# A nanobody against a bacterial YwqK family antitoxin

The starting design was a 124-residue nanobody, modelled with its CDR3 lying across the strands of a bacterial YwqK family antitoxin and its CDR1 against the neighbouring loops. Every structure and binding outcome described here was computed rather than measured.

Target sequence: MNEELVVDGERVDRYANGTVKAVGHVRDGQLDGAWRWYRIDGSLMRTGQFDLGVQVGQWQTFDRTGRLVKTTTFKPRPVA

Starting nanobody: DVQLVESGGGLVHPGGSLRLSCAASGRIFRSYDSGWFRQAPGKDREFVAAIKWNGKNTYYADSVQGRFTISRDNDKNSVYLQMNSLKPEDTAVYYCAADVAMFSIDDVDDIQYWGRGTQVTVSS

A model of the two together, with the target as the first chain:
């Protein structure tokens, strides 16, 4: 099994054609803060946010024409 | 980018069992929902099973419910599919998939990360 070191900071994943697939921040090797996801045609697919790898707050999914089609609200990260 | 590599496929007799593994690159996989899809020759890719990023929720296609079990081990960045009571109709290429919100997806084309697949053949 290969445990790849994940670089903290801003991360951009891209489709093979160079367009943005996902963008957000990484902290402590985990997704953290606001994130956006796009389809290969460039349309915004989803927005949401993480608290150190845990989905939190309001997440929104959009169709290819930009219409909001789903909203999910997640509870804050549990306090240890 | 998240890379997914499947293993554990093979040839098995009806009634047999196989365990598929999907190894993911990097610790960020722990934030991703994951699942298995399969594609038989001449058919569309179909959903098999999915598991939440934290392992607490699973969902199965009706055709595999009770025979297949999806699980994950985030320390190993891996997802597994235990397939029991295999039937000839389970024959397909099995694909590992990942997405940050797989349980919110209605269109399989919106799933962002896919493995290359592993062949499962159930035959006498």
């Amino acid at each position: 099994m290969n445990e790849e070191l994940v670089v903290d900071g801003e991360r951009v994943d891209r489709y093979a054609n160079g367009t943005v697939k996902a963008v957000g921040h990484v902290r402590d090797g985990q997704l953290d803060g606001a994130w956006r996801w796009y389809r290969i045609d460039g349309s915004l697919m989803r927005t949401g946010q993480f608290d150190l790898g845990v989905q939190v707050g309001q997440w929104q999914t959009f169709d290819r024409t930009g219409r909001l089609v789903k909203t999910t609200t997640f509870k804050p990260r549990p306090v240890a | 980018d998240v890379q997914l590599v499947e293993s554990g496929g093979g040839l098995v007799h009806p009634g047999g069992s196989l365990r598929l593994s999907c190894a993911a690159s990097g610790r960020i996989f722990r934030s991703y929902d994951s699942g298995w899809f399969r594609q038989a020759p001449g058919k569309d890719r179909e959903f098999v099973a999915a598991i939440k990023w934290n392992g607490k929720n699973t969902y199965y296609a009706d055709s595999v419910q009770g025979r297949f079990t999806i699980s994950r081990d985030n320390d190993k960045n891996s997802v597994y599919l235990q397939m029991n009571s295999l039937k000839p109709e389970d024959t397909a290429v099995y694909y590992c998939a990942a997405d940050v919100a797989m349980f919110s997806i209605d269109d399989v084309d919106d799933i962002q990360y896919w493995g290359r697949g592993t062949q499962v053949t159930v035959s006498s």

Numbering runs sequentially along each chain, without an antibody scheme. In CDR3, Val100 sat against the target's Trp37, Phe50 and Trp59, Asp99 and Asp110 paired with target arginines, and Gln112 and Tyr113 made hydrogen bonds around the target's Lys21. In CDR1, Ile28, Ser31 and Tyr32 gathered around the target's Leu31, while Trp53 of CDR2 leaned on the target's Val54. Each trial edited the best design so far, called the template, and was judged against it.

## CDR2 and the CDR3 face

The first trial combined W53R and I105M, and predicted recognition of the target was far poorer. The binder's Trp53 had covered the target's Val54, and Ile105 had only grazed the target's Arg46. The variant could not be placed with confidence. A charged arginine is plausibly a poor partner for valine, but the two edits cannot be separated.

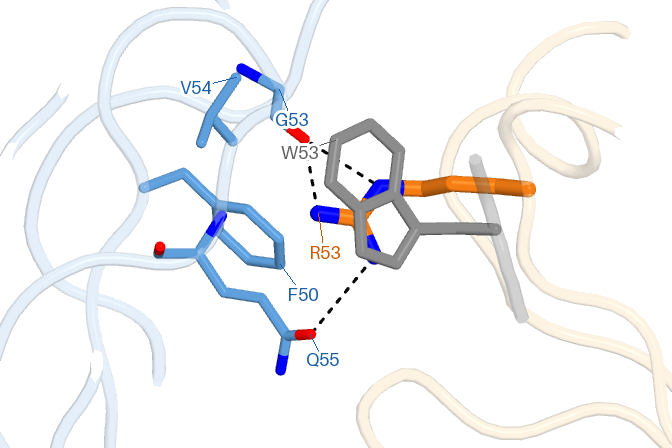
W53R beside target Phe50, Gly53, Val54 and Gln55, with the old side chain gray, the new one orange and target residues blue. Only one of the repeated predictions is pictured each time, with dashes for its possible hydrogen bonds; the text follows the consensus of the predictions, so the two can differ.

Grafting S104G onto the template loosened its modelled grip. The binder's Ser104 had rested against the target's Lys70, and no reliable pose emerged with glycine. Losing the side chain may have removed that contact while also making CDR3 more flexible.

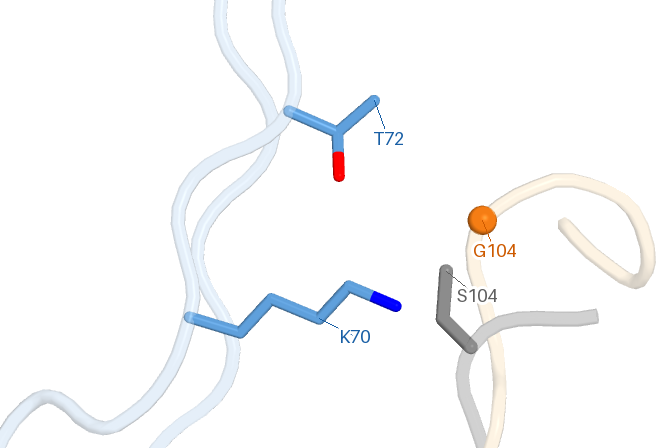
S104G, shown with target Lys70 and Thr72.

With Q112N, computed binding was greatly diminished. The binder's Gln112 had hydrogen-bonded to the target's Tyr15 and the backbone of its Lys21 and Tyr38, while lying against its Trp37 and Met45. The variant's position was uncertain, but asparagine carries the same amide one methylene closer to the main chain, so I suspect it could not reach those partners.

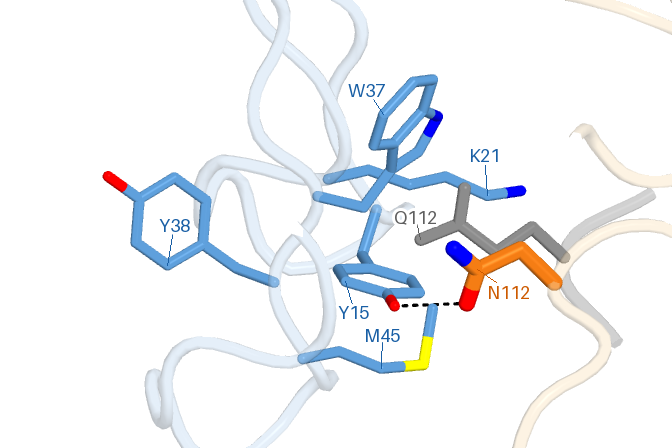
Q112N among target Tyr15, Lys21, Trp37, Tyr38 and Met45.

Together, I105V and D110N were predicted to make a looser binder. Ile105 had hardly engaged the target, whereas Asp110 had formed salt bridges with the target's Arg39 and Arg64. Loss of that negative charge is the natural suspect, though there was no dependable pose and the valine may have contributed.

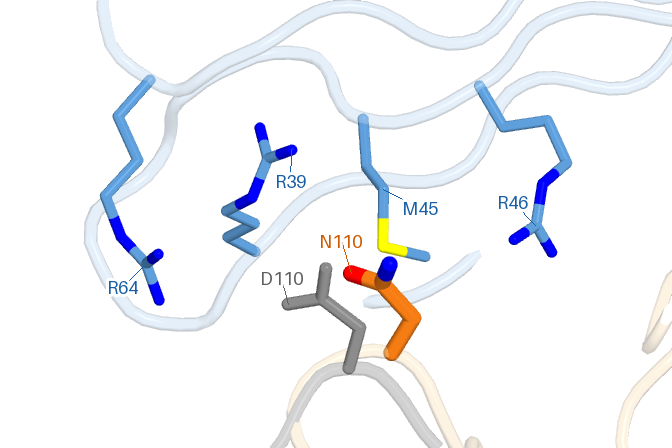
D110N near target Arg39, Met45, Arg46 and Arg64.

According to the model, S31T with D110E probably impaired recognition severely. The binder's Ser31 had hydrogen-bonded to the backbone of the target's Gly53, and Asp110 had lain against the target's Arg39 and Met45. Both edits kept the functional group and added a carbon, hinting at a tight fit at one site or both, but no trustworthy complex showed where. The starting design remained the template.

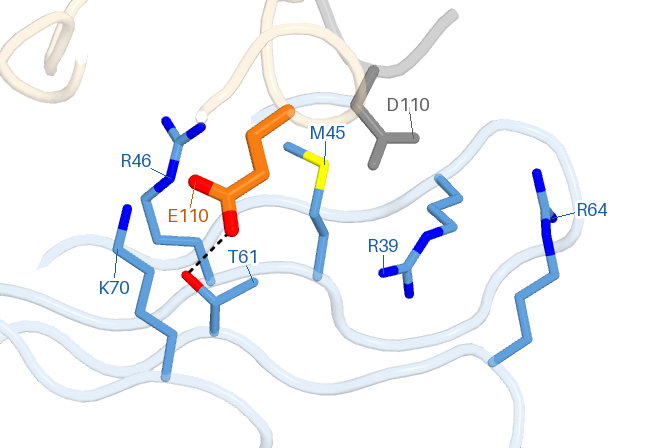
D110E with the surrounding target residues, including Arg39, Met45 and Arg64.

## CDR1 and the edges of the site

In the G26E variant, predicted recognition was better. The binder's Gly26 had merely brushed the target's Glu4 and Val6, and the glutamate formed a salt bridge with the target's Arg11. That charge pair apparently outweighed the loss of packing between the binder's Ser31 and the target's Leu31. G26E was carried forward.

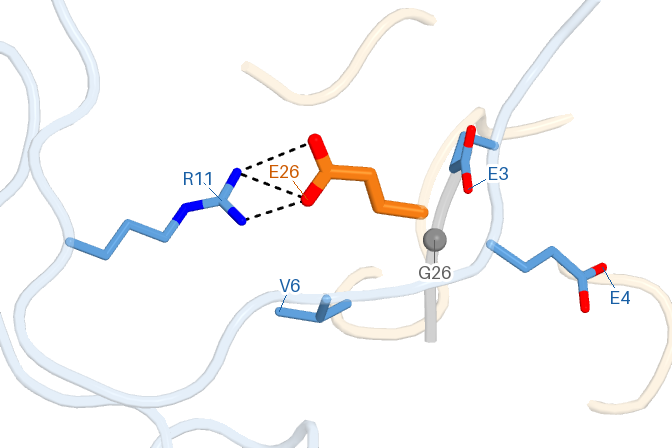
G26E beside target Glu3, Glu4, Val6 and Arg11.

Adding E26D and W53T to this new template weakened its computed hold. Asp26 kept the bridge to the target's Arg11 and touched its Val6, but Thr53 found no steady partner where tryptophan had covered the target's Val54. The binder's Ser31 also traded its hydrogen bond for renewed packing on the target's Leu31. Since the salt bridge survived, the missing tryptophan seems the likelier cause.

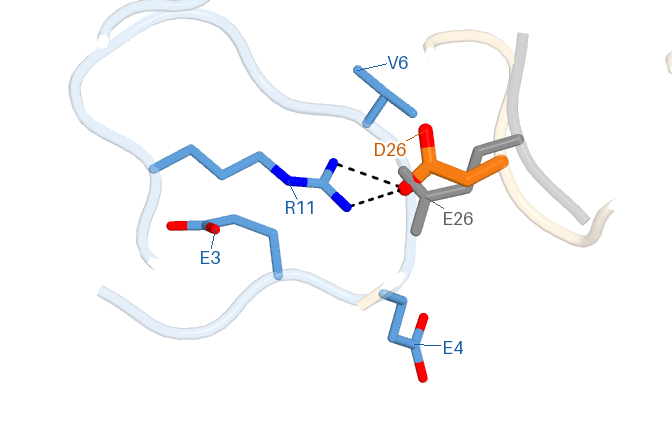
E26D, shown with target Glu3, Glu4, Val6 and Arg11.

For S31D with D110N, modelled binding fell sharply, and no convincing pose was found. Aspartate cannot ordinarily donate a hydrogen bond, as the binder's Ser31 may have done to the target's Gly53 backbone, and asparagine cannot form Asp110's salt bridges. Either loss could have mattered.

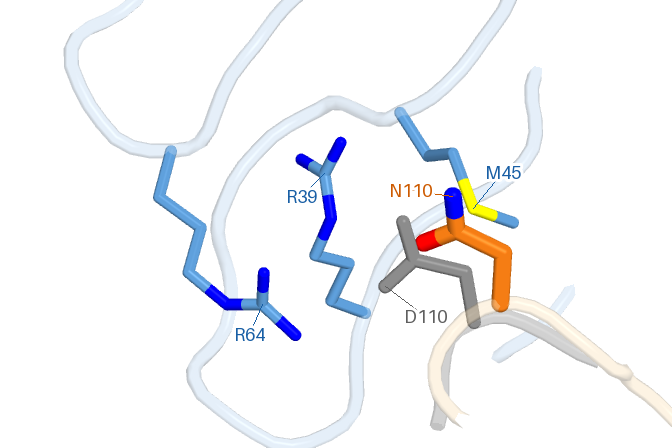
D110N near target Arg39, Met45 and Arg64, with the variant laid onto the earlier design's pose.

S31N and S104E together were predicted to give a tighter binder. Asn31 hydrogen-bonded to the backbone of the target's Leu31 instead of Gly53 and packed against both. Where Ser104 had been only marginally in contact, Glu104 made a salt bridge and a backbone hydrogen bond with the target's Lys70, bonded to its Thr72 and lay against its Phe74. The binder's Ala101 also gained the target's Trp59, although Asp110 lost its packing on the target's Arg39. Glutamate's length and charge seem well suited to that strand, but the credit belongs to the pair, and both edits were kept.

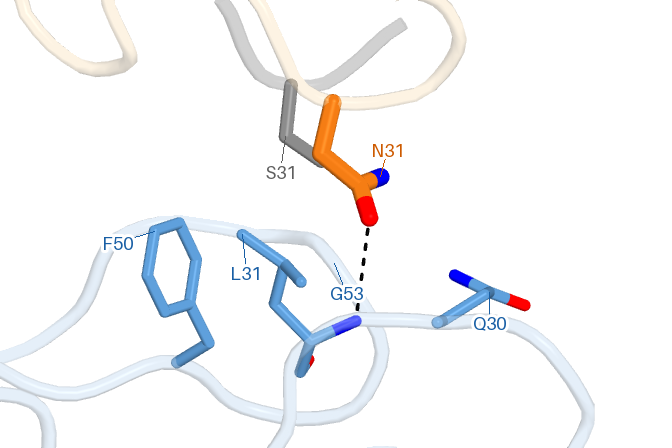
S31N among target Gln30, Leu31, Phe50 and Gly53.

## The aromatic patch

In the model, V100T with I105L probably impaired recognition. Like valine, Thr100 contacted the target's Trp37, Phe50 and Trp59, and it added hydrogen bonds to the target's Arg46 and, through its own backbone, Gln55. Leu105 stayed as peripheral as isoleucine. The cost of burying a hydroxyl among aromatic rings may have exceeded what those bonds repaid.

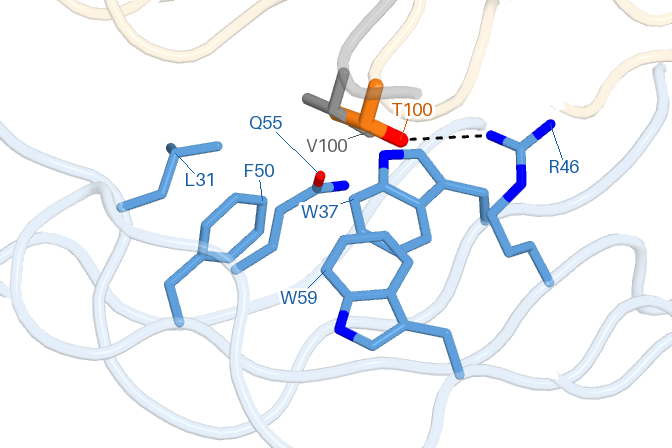
V100T against target Trp37, Arg46, Phe50, Gln55 and Trp59.

In the V100K variant, computed recognition was far poorer. Valine had offered a compact, nonpolar surface to the target's aromatic rings, and with lysine the nanobody had no well-defined position. A long, charged side chain presumably suited neither those rings nor the positive charge of the target's nearby Arg46.

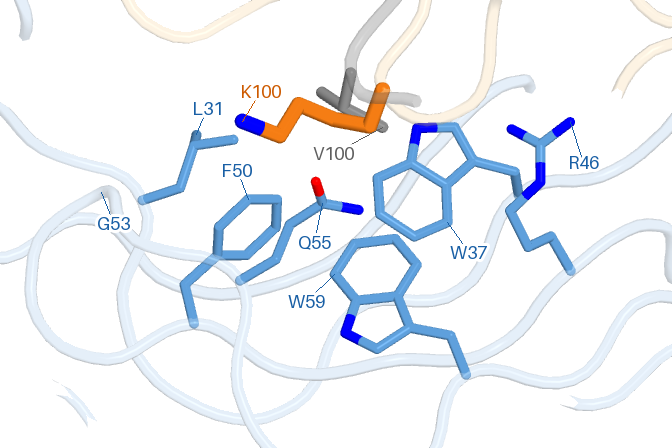
V100K with target Trp37, Arg46, Phe50 and Trp59.

## The target's loops and the far end of CDR3

Putting N31M and D106Y on the template loosened its predicted grip. Met31 packed against the target's Gln30, Leu31 and Gly53 but lacked asparagine's hydrogen bond. Tyr106 reached the target's Val69, where aspartate had just skimmed its Lys70. Some packing was gained elsewhere, but the binder's Val100 lost the target's Trp59, and Glu104 lost its backbone bond to the target's Lys70. The added nonpolar contact apparently did not compensate.

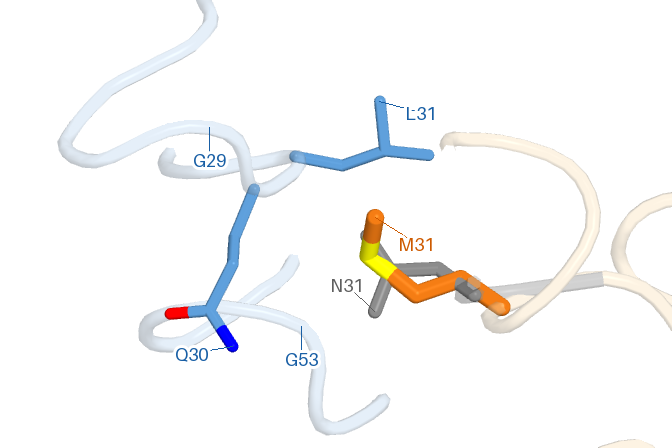
N31M beside target Gly29, Gln30, Leu31 and Gly53.

With R27G and N31R, modelled binding was much diminished. In the template, Arg27 had formed a salt bridge with the target's Glu4, and Asn31 had held the backbone of the target's Leu31. Glycine cannot make that bridge, and arginine may be too long to replace the asparagine, though the complex was too uncertain to check.

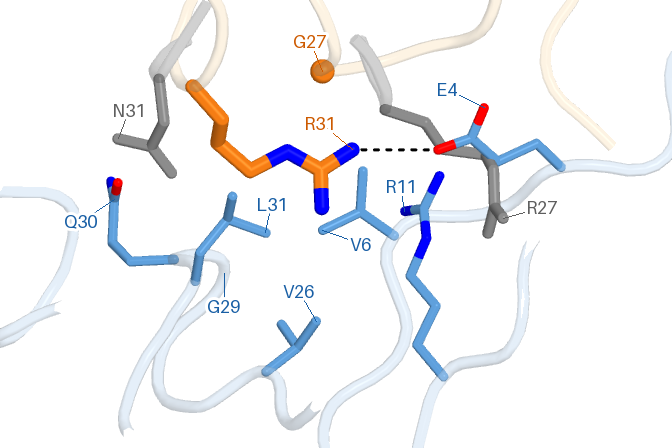
N31R and R27G with target residues including Glu4, Arg11, Gln30 and Leu31.

D110W with Y113W was predicted to make a far looser binder. Trp110 spread over the target's Arg39, Met45, Thr61 and Phe62 but gave up the salt bridge to Arg39. Trp113 lay against the target's Asp13 and Lys21 without tyrosine's hydrogen bond to Asp13, and the binder's Ala101 lost the target's Trp59. Broader contact seemed a poor exchange for the charge pair, and the bulky rings may also have shifted CDR3.

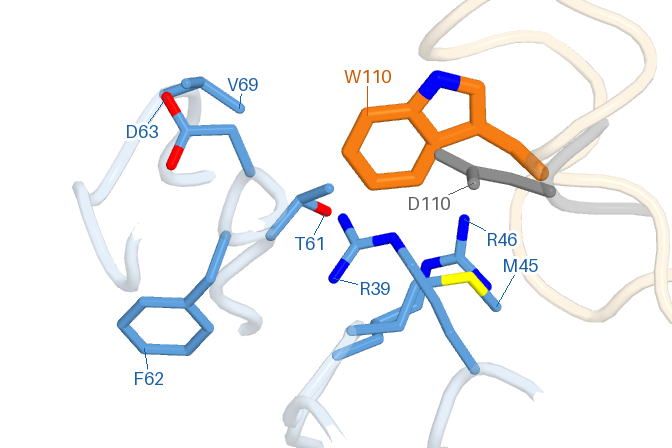
D110W against target Arg39, Met45, Thr61 and Phe62.

By the model's account, R27E with N31H probably did severe harm to recognition. Reversing the charge of the binder's Arg27 would set an acid against the target's Glu4, and a histidine ring might not reproduce Asn31's bond to the target backbone. Without a credible pose, both explanations remain conjecture.

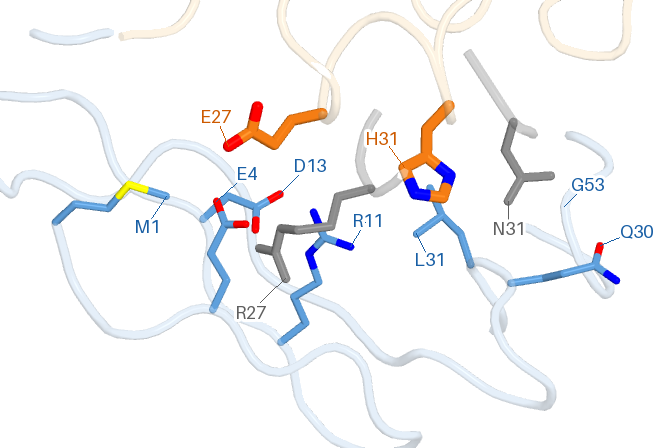
N31H and R27E with target residues including Glu4, Gln30, Leu31 and Gly53.

In the N31T variant, predicted recognition was much poorer, and the binder's placement was unresolved. This edit stood alone, so it showed that binder position 31 mattered in itself. Threonine is shorter than asparagine and branches next to the main chain, so it may have missed the target's Leu31 backbone or crowded the target's Gly53.

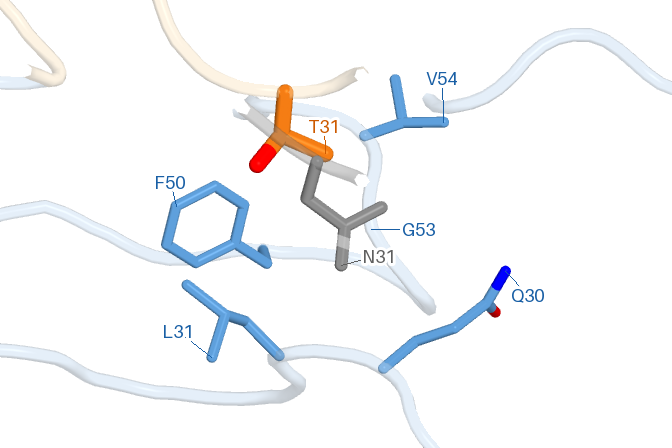
N31T among target Gln30, Leu31, Phe50, Gly53 and Val54.

## Nonpolar contacts of CDR1 and CDR3

Grafting I28L and Y113M onto the template improved its computed grip. Ile28 had by then retained only a glancing contact with the target's Arg11, whereas Leu28 nestled among the target's Val6, Arg11, Gln30 and Leu31. The binder's Arg30 also gained a hydrogen bond to the backbone of the target's Gly29. Met113 lost tyrosine's bond to the target's Asp13 and scarcely reached its Lys21. The contacts point to leucine's shape as the benefit, although no variant isolated it. Both edits entered the template.

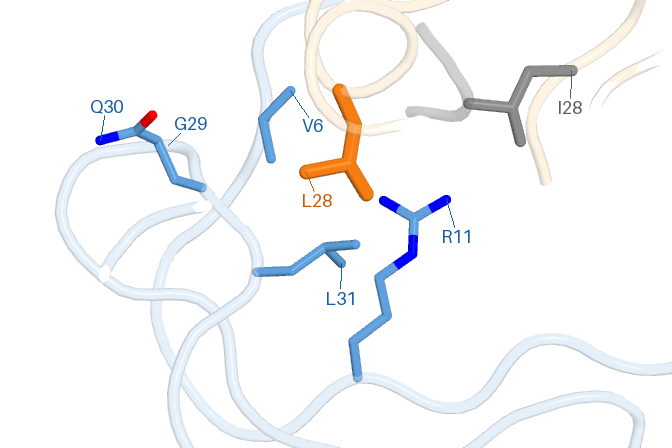
I28L among target Val6, Arg11, Gly29, Gln30 and Leu31, with the old binder laid onto the new pose.

With V100I, predicted binding dropped steeply. Ile100 kept valine's aromatic partners and its backbone hydrogen bond to the target's Gln55, so the local contacts do not explain the result. Elsewhere, the binder's Ala101 lost the target's Trp59, and its Arg30 let go of the target's Gly29 and Gln30. Perhaps the extra carbon propped the nanobody away from the surface. Valine was retained.

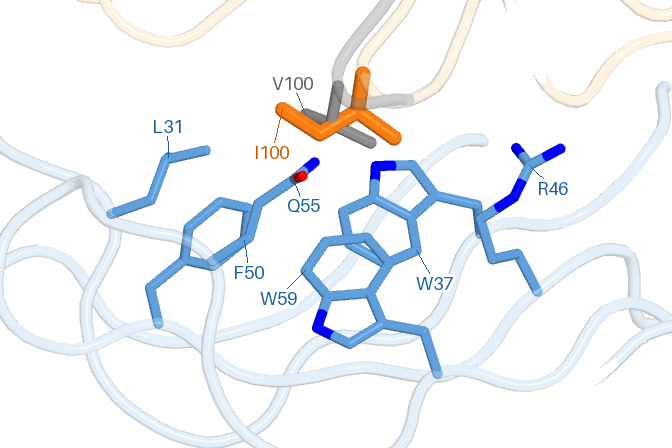
V100I against target Trp37, Phe50, Gln55 and Trp59.

## The whole interface

The best design carried G26E, I28L, S31N, S104E and Y113M. It was predicted to be far better than the starting nanobody, and its interface was modelled with confidence.

Final nanobody: DVQLVESGGGLVHPGGSLRLSCAASERLFRNYDSGWFRQAPGKDREFVAAIKWNGKNTYYADSVQGRFTISRDNDKNSVYLQMNSLKPEDTAVYYCAADVAMFEIDDVDDIQMWGRGTQVTVSS

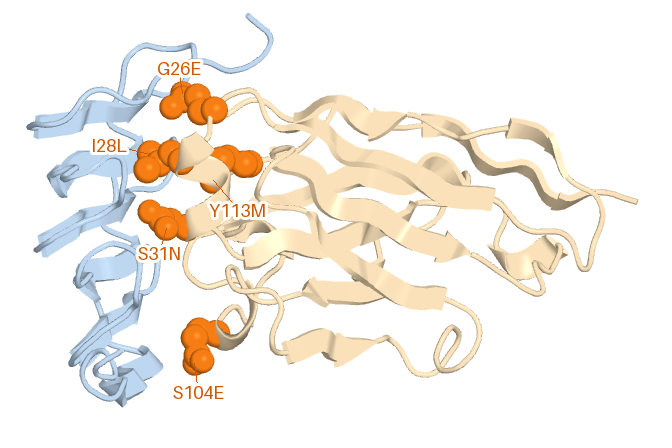
The final complex, with the target pale blue, the binder pale orange and side chains that differ from the start as orange spheres.

In CDR3, the predictions favoured a close match of size and chemistry: valine at 100 for the target's Trp37, Phe50 and Trp59, and glutamine at 112 to reach its Tyr15 and nearby backbone. Around these, the best design set acids against the target's basic residues, pairing Asp99 with Arg46, Asp110 with Arg39, and Glu104 and Asp106 with Lys70.

In CDR1, they favoured glutamate at 26 for the target's Arg11, leucine at 28 between the target's Val6 and Leu31, and asparagine at 31 to bond to the target backbone. Arg27 stayed by the target's acidic N-terminus, finally pairing with Glu3, and Trp53 of CDR2 stayed on the target's Val54. The evidence for Arg27, Leu28, Trp53, Glu104 and Asp110 came only from paired edits and is less certain.

The clearest things to avoid in the binder, by these predictions, were extra bulk or positive charge at 100, a shorter amide at 112, threonine at 31 and glycine at 104. Replacing Asp110 also fared poorly in every pairing tried, even when the new side chain touched more of the target.